# Mutations in a minibinder against a bacterial antidote protein

The target was a putative plasmid maintenance system antidote protein from bacteria.

Target sequence: MTSKSRNTTTKSTQRRPKLAPVHPGEILKETLDDFGLSMNRLAQEIRVPANRISAIVAGQRAITGETALRLGRYFGTTPAYWMNMQARYDLETARDEWEFRIESEIRPRSAA

Starting binder sequence: ELNLFRGLRELEDNGARPEDVLEEAIRHKREVRRAAEEAGLAEAALAPARRSKRLVRSMLIILRYAFGVDFDYDYIMGELDAEDQ

The two are predicted to dock like this:
């Protein structure tokens, strides 16, 4: 039934590029393209400065809870949709930068 | 016609299975590519074909990031790339 028949030690070939962390601004840009909306028009519609939208799309600014609420209201998604993407991006980025050091510096709390 | 938000509404509002939403996006990409090939791969036909492949990529990302459902991104996108030659 569940197709976990693949050997978990078998990975994609080492030559395939790993998917880099994807900023939610990339998905926002795709969304704008799908609706034929400019960044400036979106900013007007959700009542934020235009540079907030452009910085998010450029991956330079996080989607905050306030922005997620505005986007969810406008597009008809849950705010959690945007926040979950931001949270996953933040975690994956931090993992790429810090995971090796963190694992070497911190011993897990002893399990009994 | 087909866009990220139609798929998202099926997931959030109608309880669609992630596999079915992804399969529809892939089927759509293949249909649009076939239409572009029938049109001789003219530039006007290639833009929708590129958009439809980006839609599959974006759906894979949304499913992973927003819904916690991981499909094999490299395998799926590799298959679509190979089909386009």
């Amino acid at each position: 039934m569940t197709s976990k028949s693949r050997n978990t030690t078998t990975k994609s070939t080492q030559r395939r590029p790993k998917l880099a962390p994807v900023h939610p601004g990339e998905i926002l840009k795709e969304t704008l393209d799908d609706f034929g909306l400019s960044m400036n028009r979106l900013a007007q519609e959700i009542r934020v400065p235009a540079n907030r939208i452009s910085a998010i799309v450029a991956g330079q600014r996080a989607i905050t809870g306030e922005t997620a609420l505005r986007l969810g209201r406008y597009f008809g998604t849950t705010p959690a949709y945007w926040m979950n993407m931001q949270a996953r991006y933040d975690l994956e980025t931090a993992r790429d930068e810090w995971e090796f050091r963190i694992e070497s510096e911190i011993r897990p709390r002893s399990a009994a | 016609e087909l866009n990220l938000f139609r798929g998202l509404r099926e997931l959030e509002d109608n309880g669609a299975r992630p596999e079915d939403v992804l399969e529809e996006a892939i089927r759509h990409k293949r249909e649009v590519r076939r239409a572009a090939e029938e049109a001789g791969l003219a530039e006007a036909a290639l833009a929708p074909a590129r958009r439809s492949k980006r839609l599959v990529r974006s759906m894979l990302i949304i499913l992973r990031y927003a819904f916690g459902v991981d499909f094999d991104y490299d395998y799926i996108m590799g298959e679509l790339d190979a089909e386009d030659q």

All structures and binding outcomes here were predicted by a model, and none was measured experimentally.

## 1. I62E

In the starting binder, I62 on helix 3 packed against target I27 and Y81. With glutamate there, the design was far less likely to bind, by the model. No reliable pose emerged, probably because a charge was poorly suited to this hydrophobic patch. The starting sequence remained the best design so far, the basis for each new design until displaced.

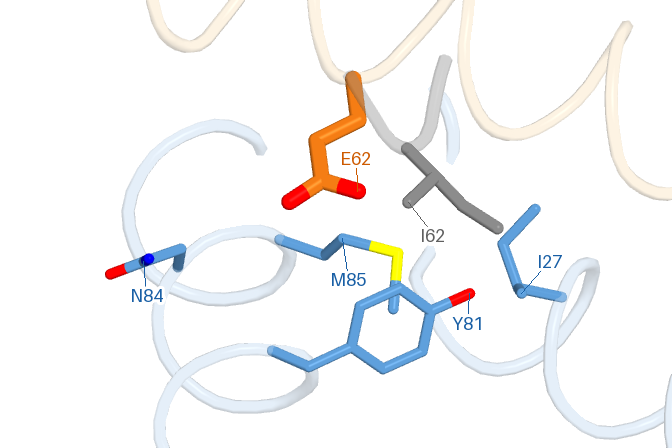
I62E near target I27 and Y81, with the old side chain gray, the new one orange and target residues blue. These views use one predicted model apiece and draw its polar contacts as dashes; some don't hold up in repeat predictions, and the text doesn't count them.

## 2. L55Y/R57K

On helix 3, L55 had no steady target contact, while R57 formed a salt bridge with target E26. The model rated the double mutant less likely to bind and could not place it confidently. Either mutation could have been responsible, and neither was kept.

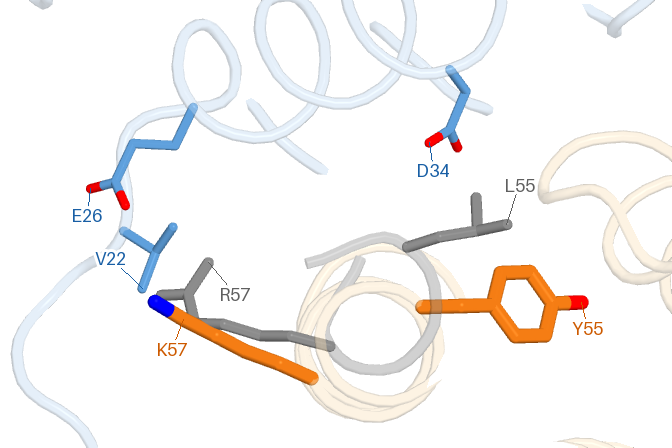
L55Y/R57K with target V22, E26 and D34.

## 3. L4M/P48A

L4 on helix 1 lay against target E30 and made a backbone hydrogen bond to target D34, while P48 on helix 3 had no regular partner. Binding was predicted to be less likely, and the pair was dropped. M4 only grazed target T31 and D34, A48 gained no contact, and binder L8 lost target T77. Looser packing of helix 1 was a plausible cause, though the mutations were not separated.

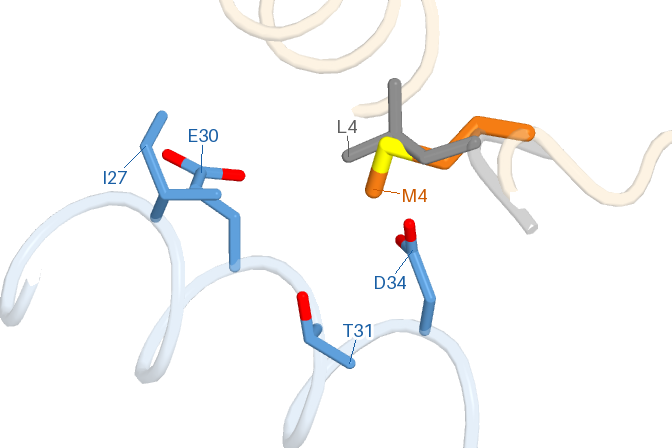
L4M with target E30, T31 and D34.

## 4. L8D

L8 on helix 1 rested against target T77 and Y81. Aspartate left the design less likely to bind in the model and was not retained. The pose was uncertain, but a carboxylate probably made a poor substitute for a nonpolar group beside the tyrosine ring.

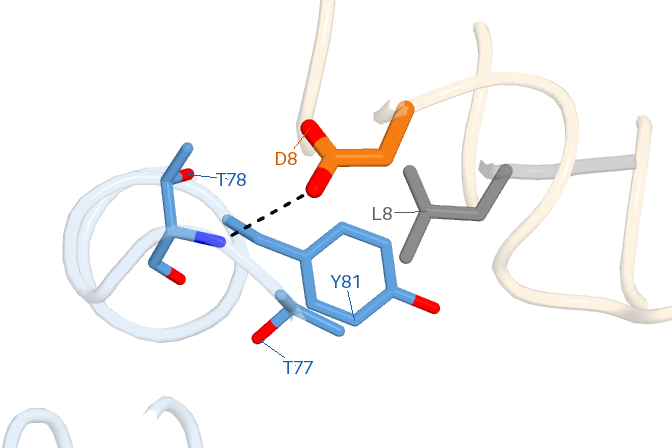
L8D with target T77, T78 and Y81.

## 5. D74R

D74 on helix 4 only brushed target P17. Reversing its charge made predicted binding less likely, so aspartate stayed. The model found no dependable pose, and the faint original contact did not explain the result.

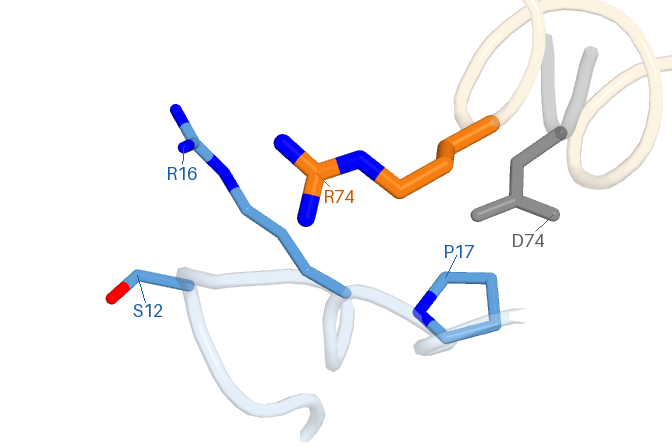
D74R with target S12, R16 and P17.

## 6. L8V

The leucine touching target T77 and Y81 was shortened to valine. By the model, this design was far more likely to bind, and it became the best design so far. V8 kept both contacts, while binder E12, already hydrogen bonded to target T78, added packing and a bond to that residue's backbone. The smaller nonpolar side chain may have let helix 1 settle closer to this target loop.

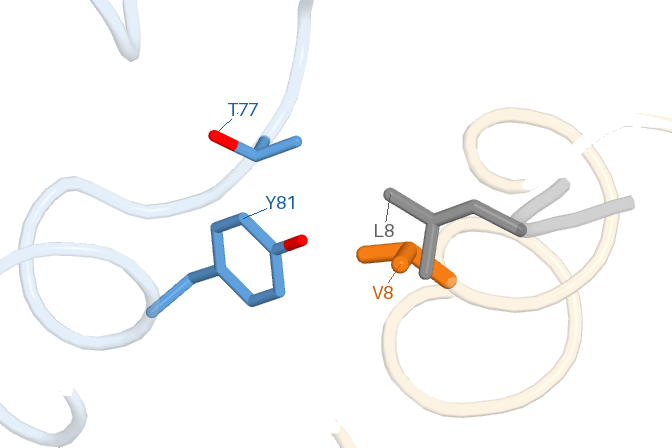
L8V with target T77 and Y81.

## 7. N3T/D70P

Both mutations fell in binder loops, where N3 touched target D34 and D70 formed a salt bridge with target R88. The model judged the design more likely to bind than L8V alone, and both were carried forward. T3 still touched target D34, P70 had no steady contact, and binder R64 lost a backbone hydrogen bond to target R88. The contacts did not explain the gain, which could not be assigned to either mutation.

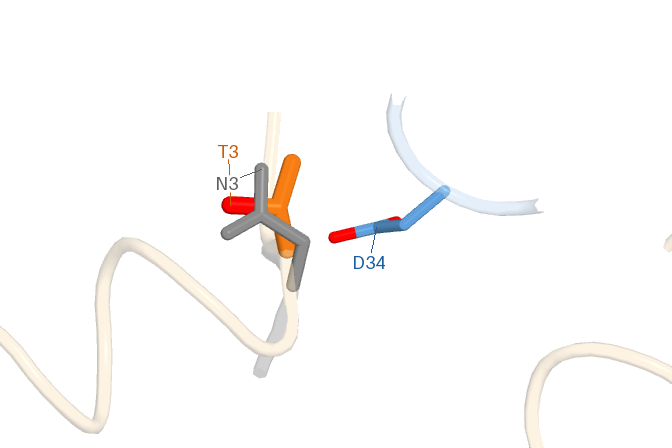
N3T with target D34.

## 8. R57K

R57, the salt bridge partner of target E26, was now mutated alone. The design was predicted to be less likely to bind, and arginine was retained. K57 held no steady contact, although binder A66 gained packing against target M85. Lysine probably lacked the reach or hydrogen bonding geometry that the bridge required.

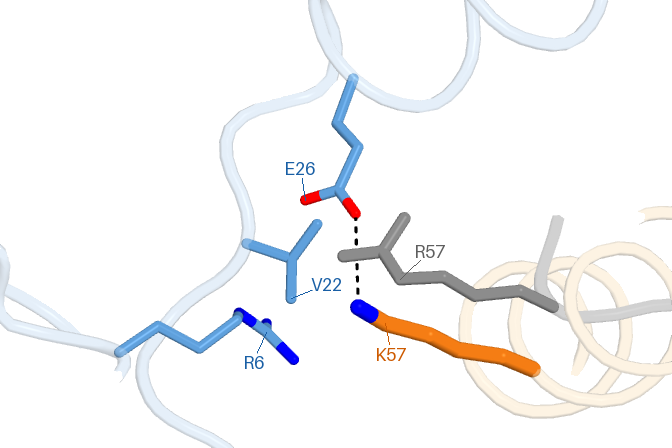
R57K with target R6, V22 and E26.

## 9. R51K

R51 on helix 3 formed a salt bridge with target D34. With lysine, modelled binding was about as likely as before, and the best design so far stood. K51 kept the bridge, suggesting that either positive side chain could serve here.

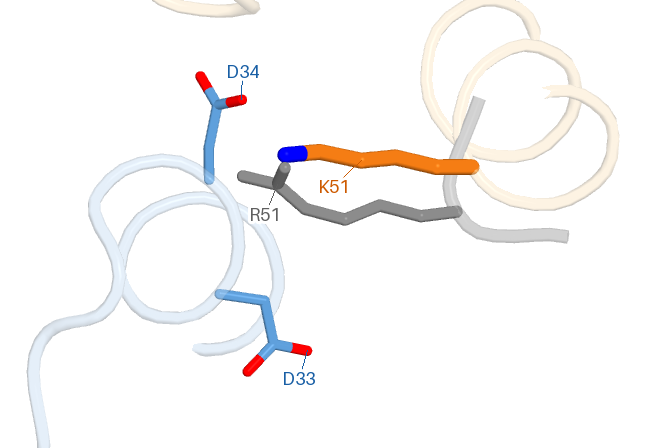
R51K with target D33 and D34.

## 10. V8N/D74H

In the best design so far, V8 packed against target Y81 and D74 lightly touched target P17. The double mutant was far less likely to bind, by the model, and was set aside. N8 kept its packing and hydrogen bonded to target Y81, and H74 bonded to the backbone of target P17. Despite further gains elsewhere, binder E12 and Y65 lost packing against target T78 and Y89, respectively. The new bonds may not have repaid the cost of removing water from polar groups, but neither mutation was isolated.

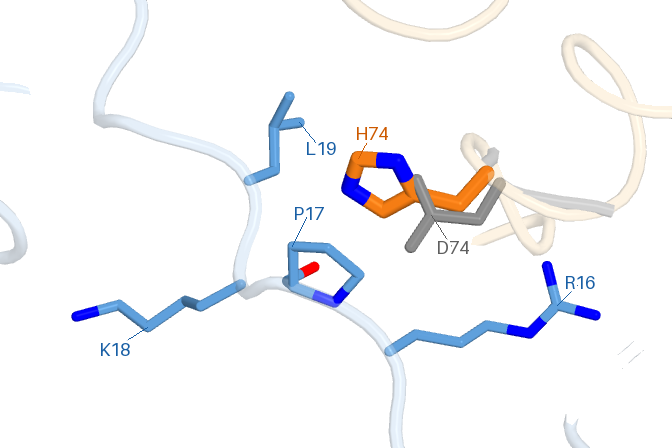
D74H near target R16, P17 and L19, with the old binder laid onto the new pose.

## 11. F5I

F5 on helix 1 lay against target F35, F75 and T77. Isoleucine made binding more likely in the model and joined the best design so far. I5 contacted target T31, F35 and F75, while binder L4, V8 and R9 gained packing against target E30, T77 and G76, respectively. A more compact hydrophobic residue seemingly helped the neighbouring part of the helix fit.

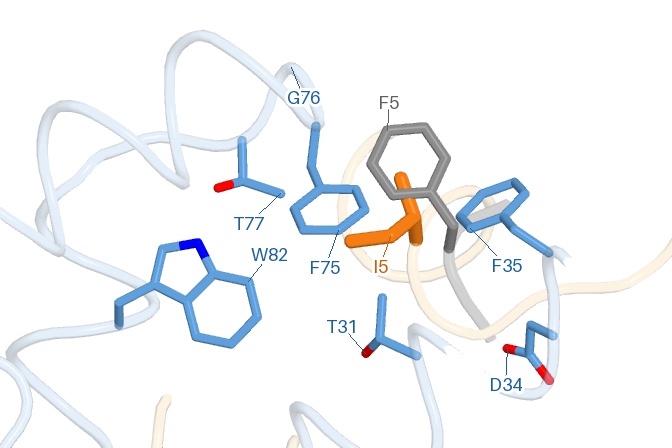
F5I with target T31, F35, F75 and T77.

## 12. E12T

E12 on helix 1 packed against target T78 and hydrogen bonded to its side chain and backbone. The threonine design was rated much less likely to bind and was discarded. T12 made no steady contact, binder V8 lost target T77, and binder R64 approached the like charge of target R88. Threonine was probably too short to hold the target loop.

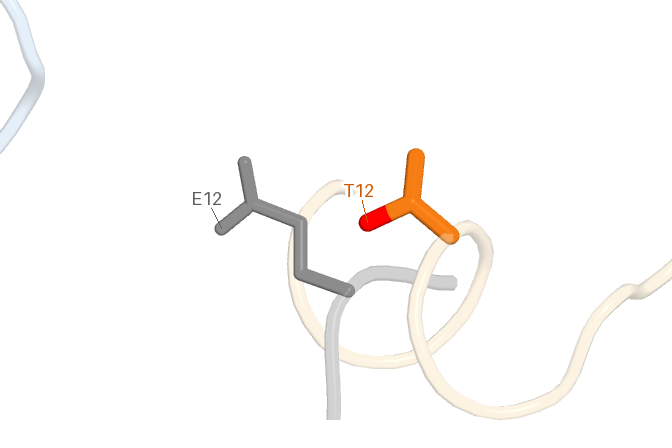
E12T, with the old binder laid onto the new pose and no target residue near enough to draw.

## 13. A44E

A44 on helix 3 had no regular contact with the target. Glutamate left the predicted likelihood of binding essentially unchanged and was not adopted. E44 also found no partner, as expected for a position outside the interface.

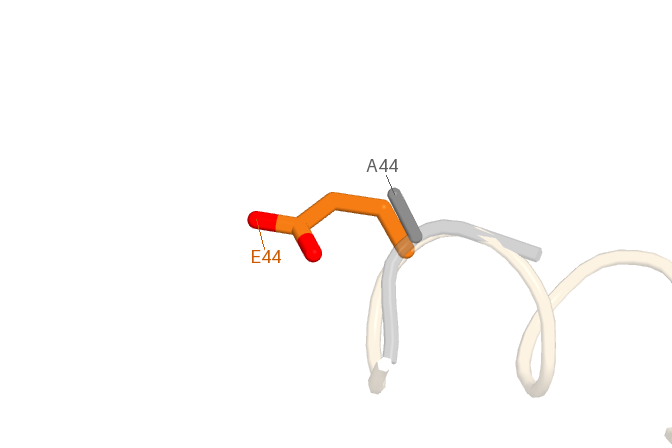
A44E, with no target residue near enough to draw.

## 14. E12S

Serine replaced the glutamate bonded to target T78. The model found this design far less likely to bind, so E12 stayed. S12 had no steady contact and the pose shifted, with binder T3, I5 and V8 losing target D34, F35 and T77, respectively. This suggested that the hold on T78 helped position the start of the binder.

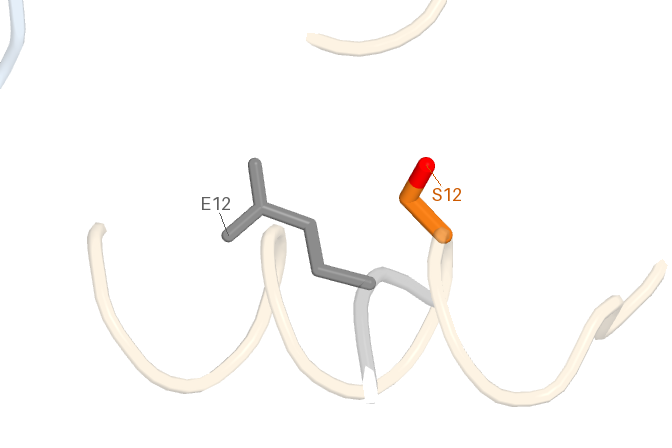
E12S, with the old binder overlaid on the new pose and no target residue within drawing range.

## 15. V8S

V8, packed against target T77 and Y81, was changed to serine. Binding became less likely, by the model, and valine was kept. S8 touched and hydrogen bonded to target Y81 but did not pack against T77. Together with the aspartate and asparagine designs, this implied that the site favored nonpolar packing over an added polar group.

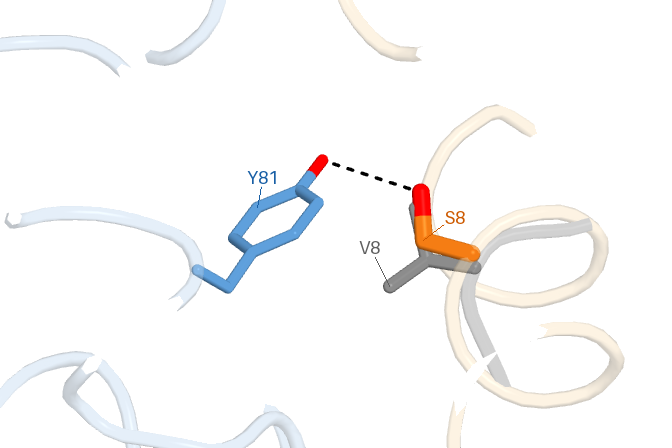
V8S near target Y81, with the old binder laid onto the new pose.

## 16. E12I

E12, with its hydrogen bonds to target T78, was exchanged for isoleucine. The design was less likely to bind in the model and was not carried forward. I12 packed against target T77 and T78 without those bonds, and binder R64 lost a salt bridge to target E92. The remaining loop contact may explain why the penalty was smaller than with threonine or serine.

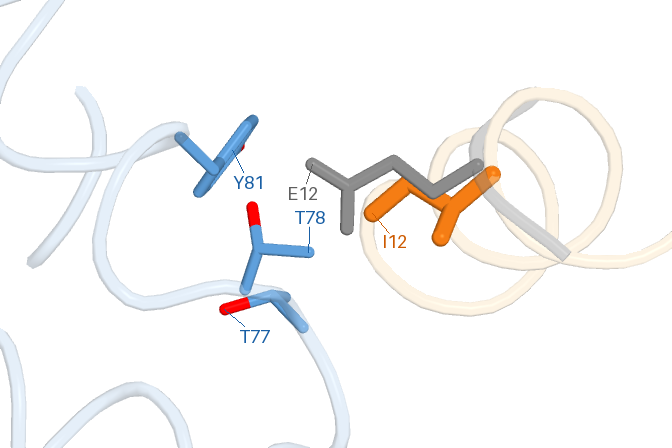
E12I with target T77, T78 and Y81.

## 17. A66M

A66 on helix 3 touched target Y81 and made a backbone hydrogen bond to target N84. Methionine made predicted binding far less likely and was rejected. M66 packed against both residues but lost the bond, while binder Y65 and F67 lost target Y89 and Y81, respectively. The larger side chain probably crowded a tight junction.

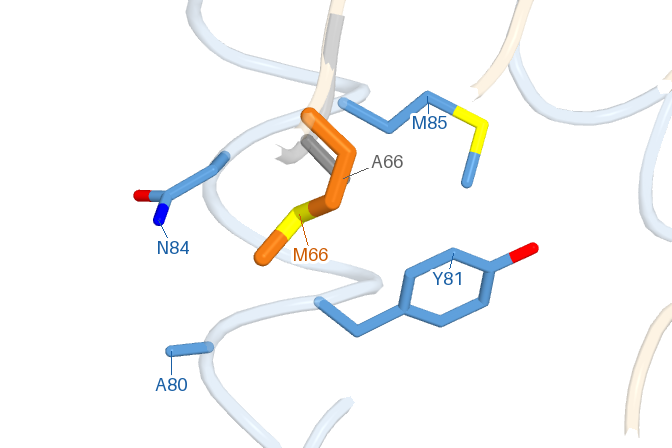
A66M with target A80, Y81, N84 and M85.

## 18. L4Y/F67M

L4 contacted target E30 and D34, and F67 on helix 3 lay against target Y81. By the model, the double mutant was much less likely to bind, and both mutations were dropped. No trustworthy pose was obtained. Added bulk at binder position 4, the missing ring at 67, or both could have been responsible.

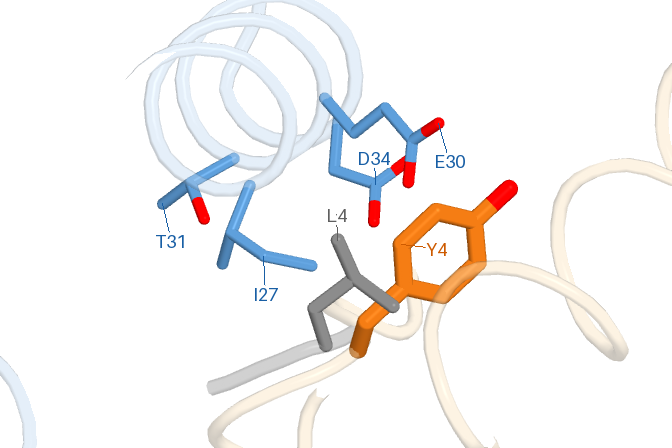
L4Y with target I27, E30, T31 and D34.

## 19. Y65E

Y65 on helix 3 hydrogen bonded to the backbone of target V22 and packed among target V22, M85, R88 and Y89. The glutamate design was predicted to be far less likely to bind, so tyrosine remained. The model could not settle on a pose, probably because glutamate could not replace the ring's broad packing.

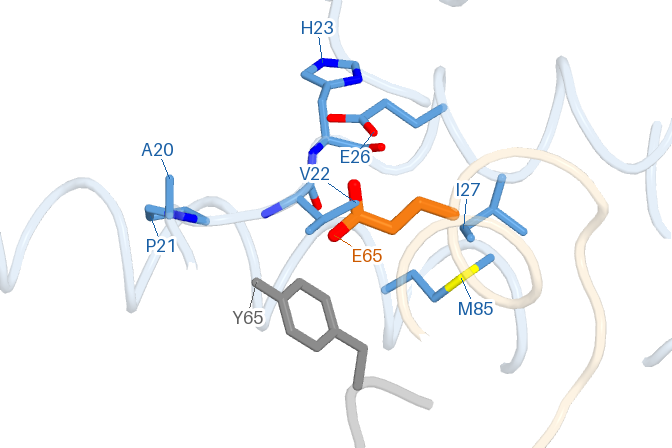
Y65E near target V22, I27 and M85, with the variant laid onto the earlier design's pose.

## The best design and what the target favored

The best design overall carried N3T/F5I/L8V/D70P and was far more likely to bind than the start, by the model.

Final sequence: ELTLIRGVRELEDNGARPEDVLEEAIRHKREVRRAAEEAGLAEAALAPARRSKRLVRSMLIILRYAFGVPFDYDYIMGELDAEDQ

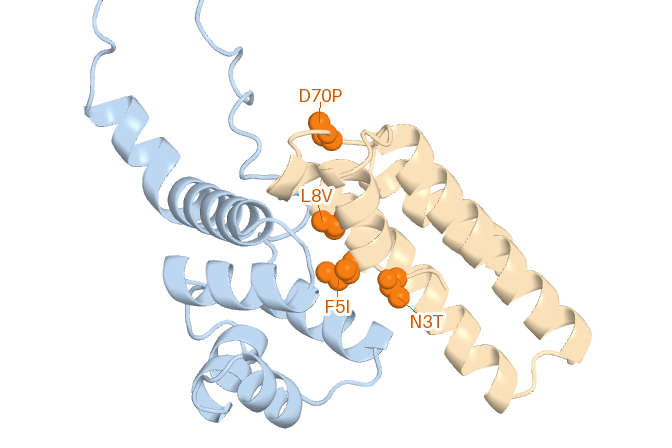
The final complex, with the target pale blue, the binder pale orange and side chains that differ from the start as orange spheres.

Binder helices 1 and 3 carried most of the confidently modelled interface. On helix 1, the predictions favored compact, branched hydrophobic residues: I5 against target T31, F35 and F75, and V8 against target T77 and Y81. They also favored a long hydrogen bond acceptor, E12, reaching target T78. L4 stayed against target E30, though its replacements were tested only in pairs.

On helix 3, they favored hydrophobic I62 against target I27 and Y81, aromatic Y65 among target V22, M85, R88 and Y89, small A66 beside target N84, and arginine at 57 for target E26. Binder R54 and R64 made further salt bridges, to target E30 and E92, but were not varied.

The predictions argued against negative charge at binder positions 62 and 65, polar residues at 8, short or nonpolar side chains at 12, lysine at 57 and bulk at 66.